Client: The target is a four helix bundle protein from Kuenenia stuttgartiensis: MVRFRFQDMEIWQMAIEIADKLFDIADELDKKRLYRFSEQLRGAGMSMSNNIAEGSGSNSDKEFCQFLNIARRSTFENANILILLQRRSFIDQVTMDSLLEGLDHLCRKITNFQKSLK
The starting binder is: SPSFFQLFASWFDYVLDRFRANGGSLSEAEARRRFDEVMRRYDEAQPAFSEEDADEVVAGAIATLERLEGP

Co-folded model of the target and the binder:
């Protein structure tokens, strides 16, 4: 059984857990035919874990940090979309606040992990 | 003290309100000036943002609004 090293990384696991919740929201948006929102949310949701995973295969810590910067910026993109969904009443404030807290925590963990690579 | 993402949310609320008030547009320069003001209030655990990273975060927010809130 093949297991990639990034699967043991806390930041990747956190990103996947958040993405699962974002995909559940995207599924509900699809049921309401809000495809523009759901497509943007799926893309932003995947970007965090994808960039962490791709960066872990990098040839250097500098390259890894560049991917981690992209993953970190994606936490803001997800936050933007969630705030907008709540302002349109497509999700409630409790759901948005919970996900923003998770994104904040992930953003801080990515930053701290980047520091450890120096 | 407010978290980074609480301050970020207040900034995005401002940007959204301005974007709508302007009929579906807002300059990156205006959004960036407010972003910088908000980030100065968040001194304790400041994210390690380069000028380029901040530009990209601001541009990304405007692009998201253009895609989802545009005319």

Consultant: All structures and binding changes here are computed predictions, not measurements.

Client: Binder Pro47 grazes target Arg72, while binder Pro71 has no lasting contact. Should Pro47 to Gly with Pro71 to Arg bind worse than the starting baseline?

Consultant: Yes, far worse, by prediction. No reliable pose emerges, so contacts cannot explain why.

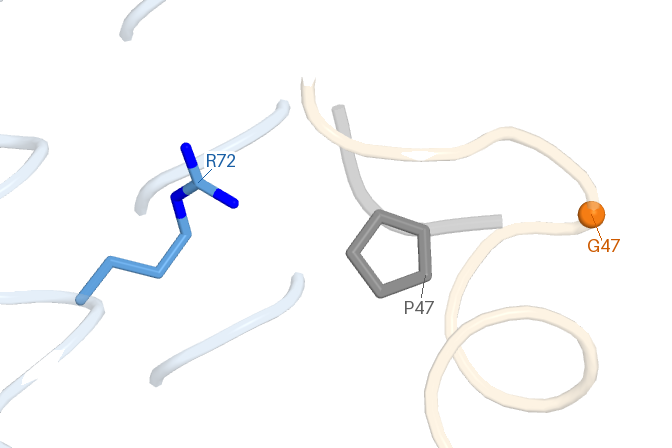
Pro47 to Gly, overlaid on the earlier pose near target Arg72, with the old side chain gray, the new orange and target residues blue. The close-ups each come from a single predicted structure, whose polar contacts are dashed; only those that persist from model to model count as bonds in the text.

Client: Do Arg20 to Glu and Glu69 to His improve binding? Arg20 sits near like-charged target Arg88; Glu69 forms a salt bridge with that arginine and touches target Leu84.

Consultant: No, predicted binding falls. Glu20 pairs with target Arg87, but His69 keeps only Leu84. The lost bridge may outweigh the new one.

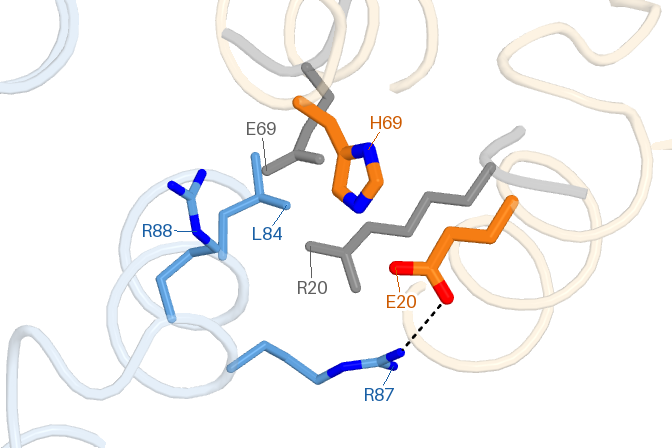
Arg20 to Glu and Glu69 to His, with target Leu84, Arg87 and Arg88.

Client: Phe8 lies against target Phe76, Ala79 and Asn80, and Asp13 bridges to target Arg87. What would you expect from Phe8 to Leu with Asp13 to Asn?

Consultant: Stronger predicted binding, making this mutant the baseline. Leu8 keeps only Phe76, Asn13 hydrogen-bonds to Arg87, and binder Glu56 and Arg67 lose salt bridges. These contacts don't explain the gain.

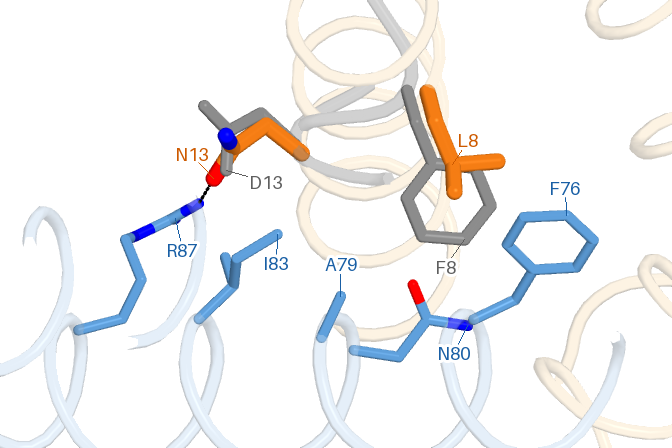
Phe8 to Leu and Asp13 to Asn, with target Phe76, Ala79, Asn80 and Arg87.

Client: Summarise the effect of Ser50 to Leu with Pro71 to Arg, at loop positions lacking stable target contacts.

Consultant: Enhanced binding is predicted, and both carry forward. Leu50 rests against target Arg72 and Thr111, Arg71 stays unengaged, and binder Arg67 regains its bridge to target Glu77. Added nonpolar packing may help, though neither mutation is isolated.

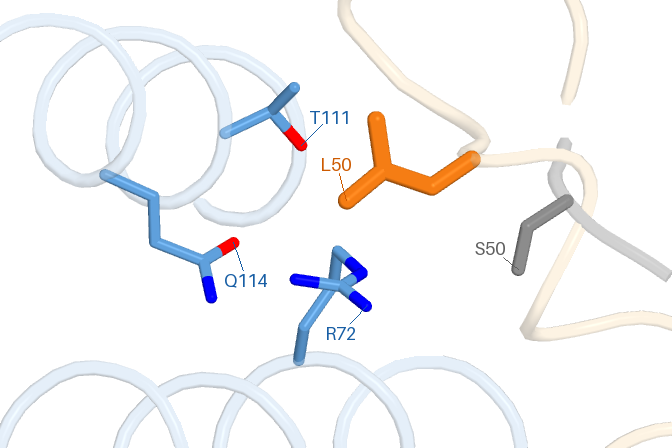
Ser50 to Leu, with the old binder overlaid on the new pose, near target Arg72 and Thr111.

Client: Asp17, in the first helix, pairs with target Arg87. Should Asp17 to Glu bind worse?

Consultant: No, it is predicted to bind about the same, so Asp17 stays. The longer acid keeps the bridge, suggesting either length serves.

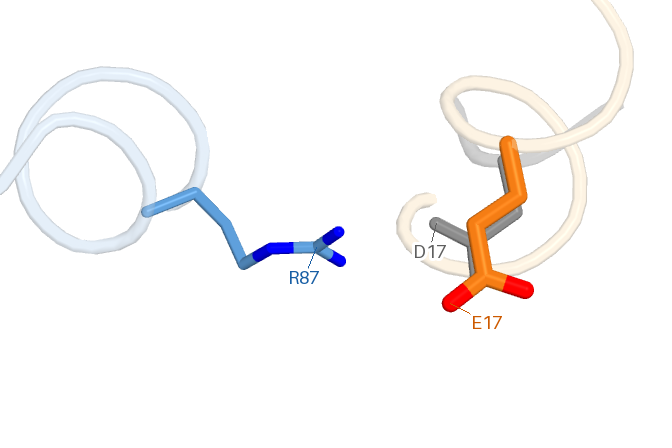
Asp17 to Glu, with target Arg87.

Client: Pro47 now brushes target Arg108, Thr111 and Asn112. Does Pro47 to Gly alone improve binding?

Consultant: Yes, predicted binding rises, giving a new baseline. The Gly47 backbone hydrogen-bonds to Thr111, and binder Gln46 packs and hydrogen-bonds against Arg108, although Leu8 slips off target Phe76. Flexibility probably lets the loop settle closer. Gly47 and Arg71 fared badly together in the starting design, so their surroundings appear to matter.

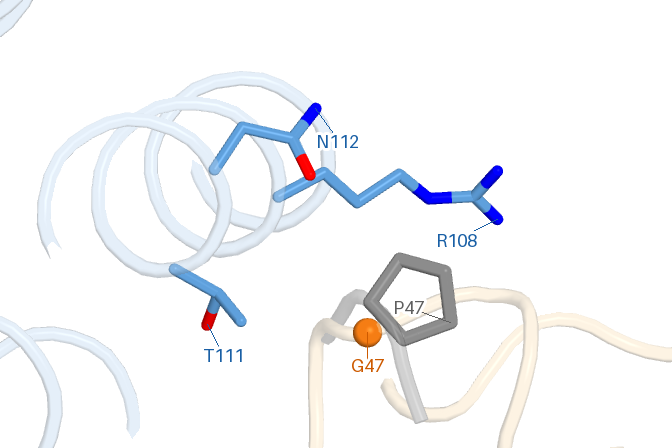
Pro47 to Gly, with target Arg108, Thr111 and Asn112.

Client: What would Ala48 to Glu with Asp53 to Val do? Ala48 skims target Arg72, Phe76, Asp104, Cys107 and Arg108; Asp53, in the third helix, bridges to target Arg72 and Arg73 and touches Phe76.

Consultant: Probably weaken binding greatly, the model says. Glu48 finds no partner, Val53 keeps only Phe76, and binder Gln46 and Gly47 lose their hydrogen bonds. Binder Glu52 picks up Arg72, apparently too little compensation.

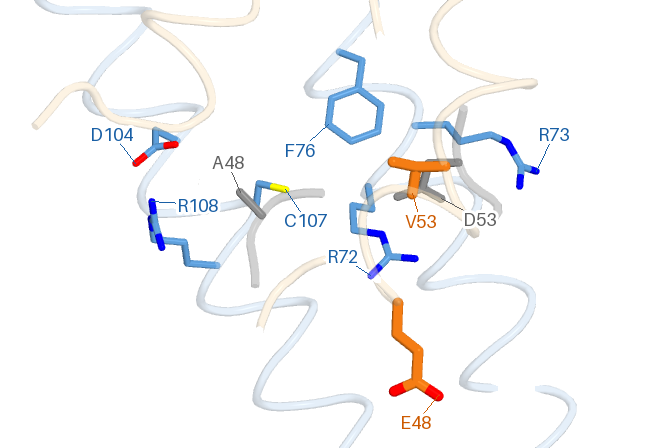
Ala48 to Glu and Asp53 to Val, with target Arg72, Arg73, Phe76 and Arg108.

Client: Phe12 contacts target Asn80 and Ile83. Arg67 hydrogen-bonds to target Arg36 and Gln40 and pairs with target Glu77. Summarise Phe12 to Lys with Arg67 to Gln.

Consultant: Sharply reduced predicted binding, without a dependable pose. Losing either the ring's packing or the arginine's charge could be responsible.

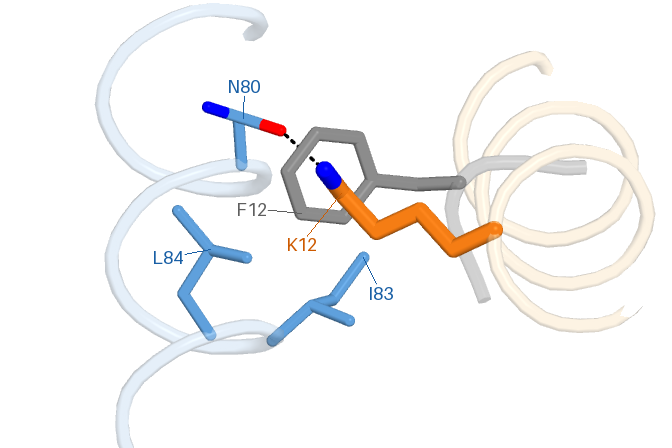
Phe12 to Lys, with target Asn80, Ile83 and Leu84.

Client: Leu68 nestles among target Arg36, Phe37, Gln40 and Leu84. Should Leu68 to Asp bind worse?

Consultant: Yes, much worse in the prediction, with no trustworthy pose. Burying a charge beside Phe37 and Leu84 is probably costly.

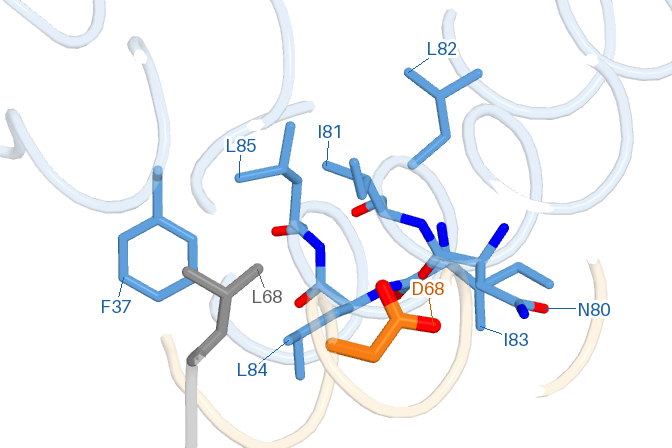
Leu68 to Asp, overlaid on the earlier pose, with target Phe37 and Leu84.

Client: Do Leu8 to Phe and Asp53 to Tyr improve binding? Leu8 only grazes target Phe76, Ala79, Asn80 and Ile83; Asp53 holds target Arg72 and Arg73 and touches Phe76.

Consultant: No, predicted binding drops. Phe8 packs against Phe76, Ala79 and Ile83, and Tyr53 against target Asn69 and both arginines. However, the salt bridges vanish, as do Gly47's hydrogen bond and some packing by binder Phe5. Extra bulk may be a poor substitute for charge pairing.

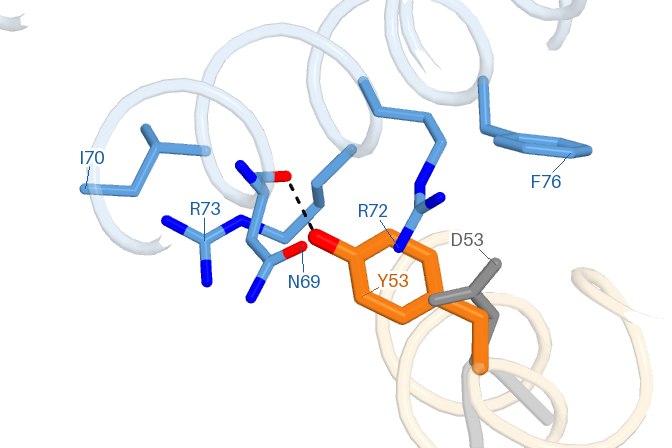
Asp53 to Tyr, with target Asn69, Arg72, Arg73 and Phe76.

Client: Gly47 bonds to target Thr111, and Leu50 leans on target Arg72. What do you expect from Gly47 to Pro with Leu50 to Ser?

Consultant: Weaker modelled binding. Both restored residues disengage and binder Gln46 loses its hydrogen bond, supporting the idea that this loop contributes.

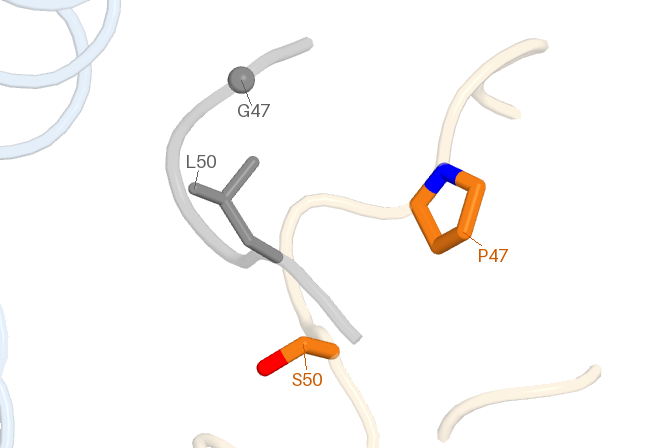
Gly47 to Pro and Leu50 to Ser, with the old binder overlaid on the new pose and no target residue close enough to draw.

Client: Summarise Ala9 to Arg with Arg40 to Ala. Ala9 touches target Ile83; Arg40, in the second helix, has no regular target partner.

Consultant: Essentially unaltered predicted binding, so the baseline stands. Arg9 keeps Ile83, reaches target Met96 and bridges to target Asp97, while Ala40 stays unengaged. New contacts need not bring a net gain.

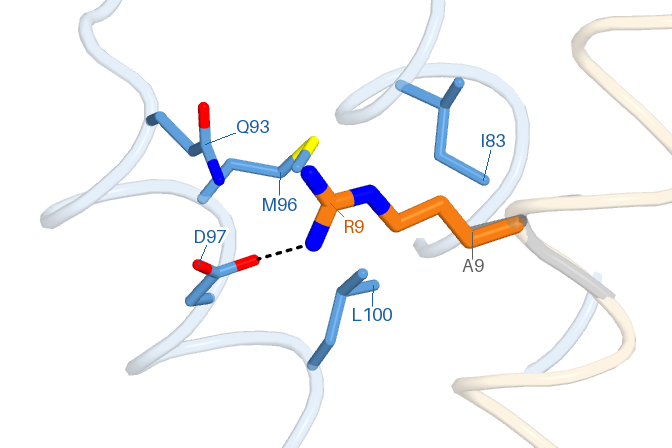
Ala9 to Arg, with target Ile83, Met96 and Asp97.

Client: Asn13 hydrogen-bonds to target Arg87, and Leu65 lightly meets target Leu84. Should Asn13 to Glu with Leu65 to Pro bind worse?

Consultant: Yes, far worse by prediction, and the pose is uncertain. Proline may disrupt the third helix, though Glu13 could contribute too.

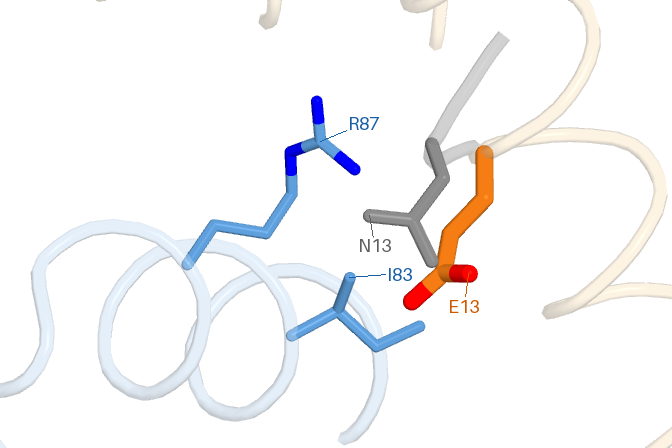
Asn13 to Glu, with target Ile83 and Arg87.

Client: Leu16 sits against target Leu84 and Arg87. Does Leu16 to Phe improve binding?

Consultant: No, predicted binding falls steeply. Phe16 keeps both partners, but binder Gln46 loses target Arg108. The larger ring may shift the binder, though the contacts hardly explain so large a drop.

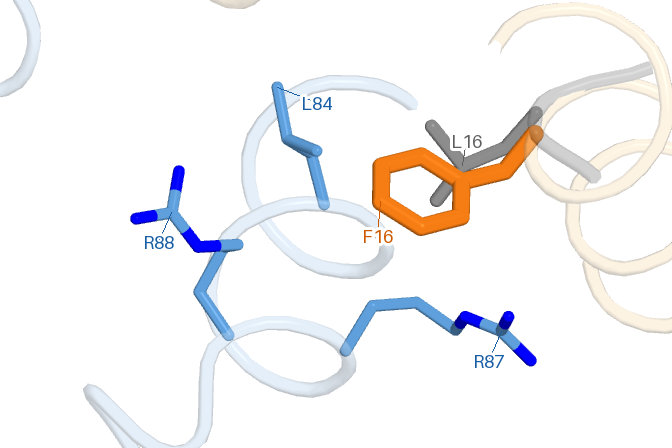
Leu16 to Phe, with target Leu84, Arg87 and Arg88.

Client: What would Gly47 to Asp do, given that glycine's backbone bond to target Thr111?

Consultant: Weaken binding severely, according to the prediction. Asp47 holds no lasting contact. Like proline, it lacks glycine's backbone freedom, which this loop may need.

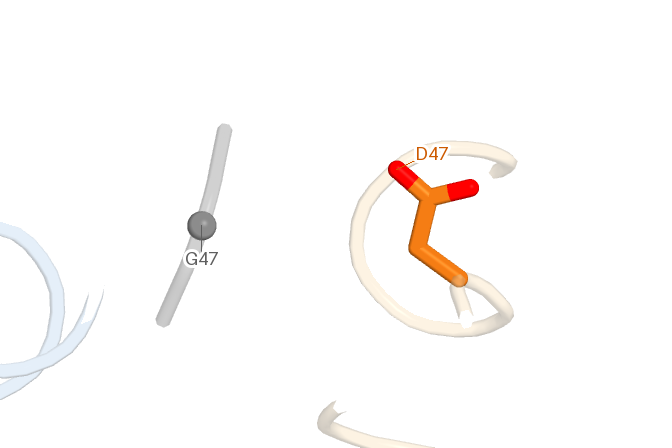
Gly47 to Asp, with the old binder overlaid on the new pose and no target residue close enough to draw.

Client: Phe12 meets target Asn80 and Ile83, and Glu56 rests on target Arg73. Summarise Phe12 to Leu with Glu56 to Tyr.

Consultant: Greatly reduced predicted binding. Both keep their partners and Leu12 adds target Leu84, which binder Glu69 loses. The contacts leave the drop unexplained.

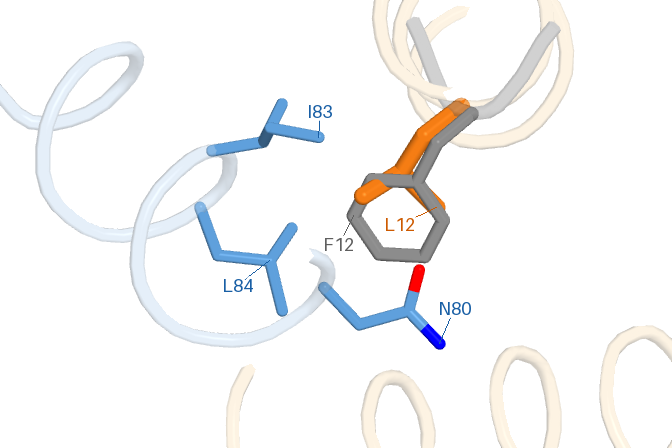
Phe12 to Leu, with target Asn80, Ile83 and Leu84.

Client: Which design is best overall?

Consultant: The baseline carrying Phe8 to Leu, Asp13 to Asn, Pro47 to Gly, Ser50 to Leu and Pro71 to Arg. It has a confidently modelled interface and is predicted to bind far better than the start: SPSFFQLLASWFNYVLDRFRANGGSLSEAEARRRFDEVMRRYDEAQGAFLEEDADEVVAGAIATLERLEGR

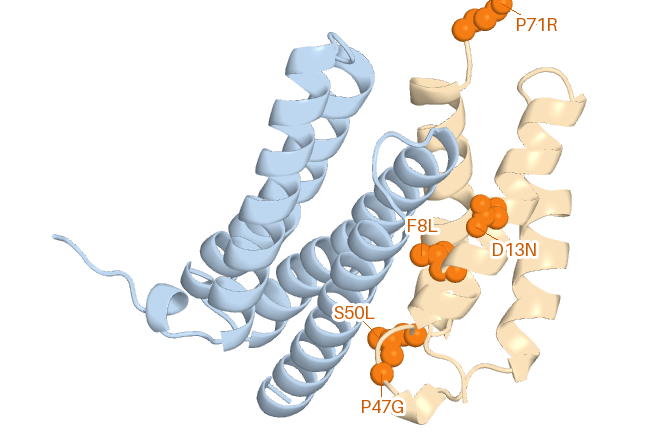
The final complex, target pale blue and binder pale orange, with changed side chains as orange spheres.

Client: What does this target want from a binder?

Consultant: The predictions favor nonpolar packing bordered by charge pairs. Binder Phe4, Phe5 and Val57 cover target Phe76, Phe12 meets target Ile83, and Leu16 and Leu68 meet target Leu84. Binder acids face target arginines: Asp53 at Arg72 and Arg73, Asp17 or Glu17 at Arg87, and Glu69 at Arg88. Binder Arg67 pairs with target Glu77. In the loop, the predictions favor Gly47 beside target Thr111 and probably Leu50 against target Arg72.

The clearest things to avoid are aspartate at binder positions 47 and 68 and phenylalanine at 16. Replacing binder Phe12, Asp53, Arg67 or Glu69, or putting proline in the third helix, also looks unfavorable, though that evidence comes only from paired mutations.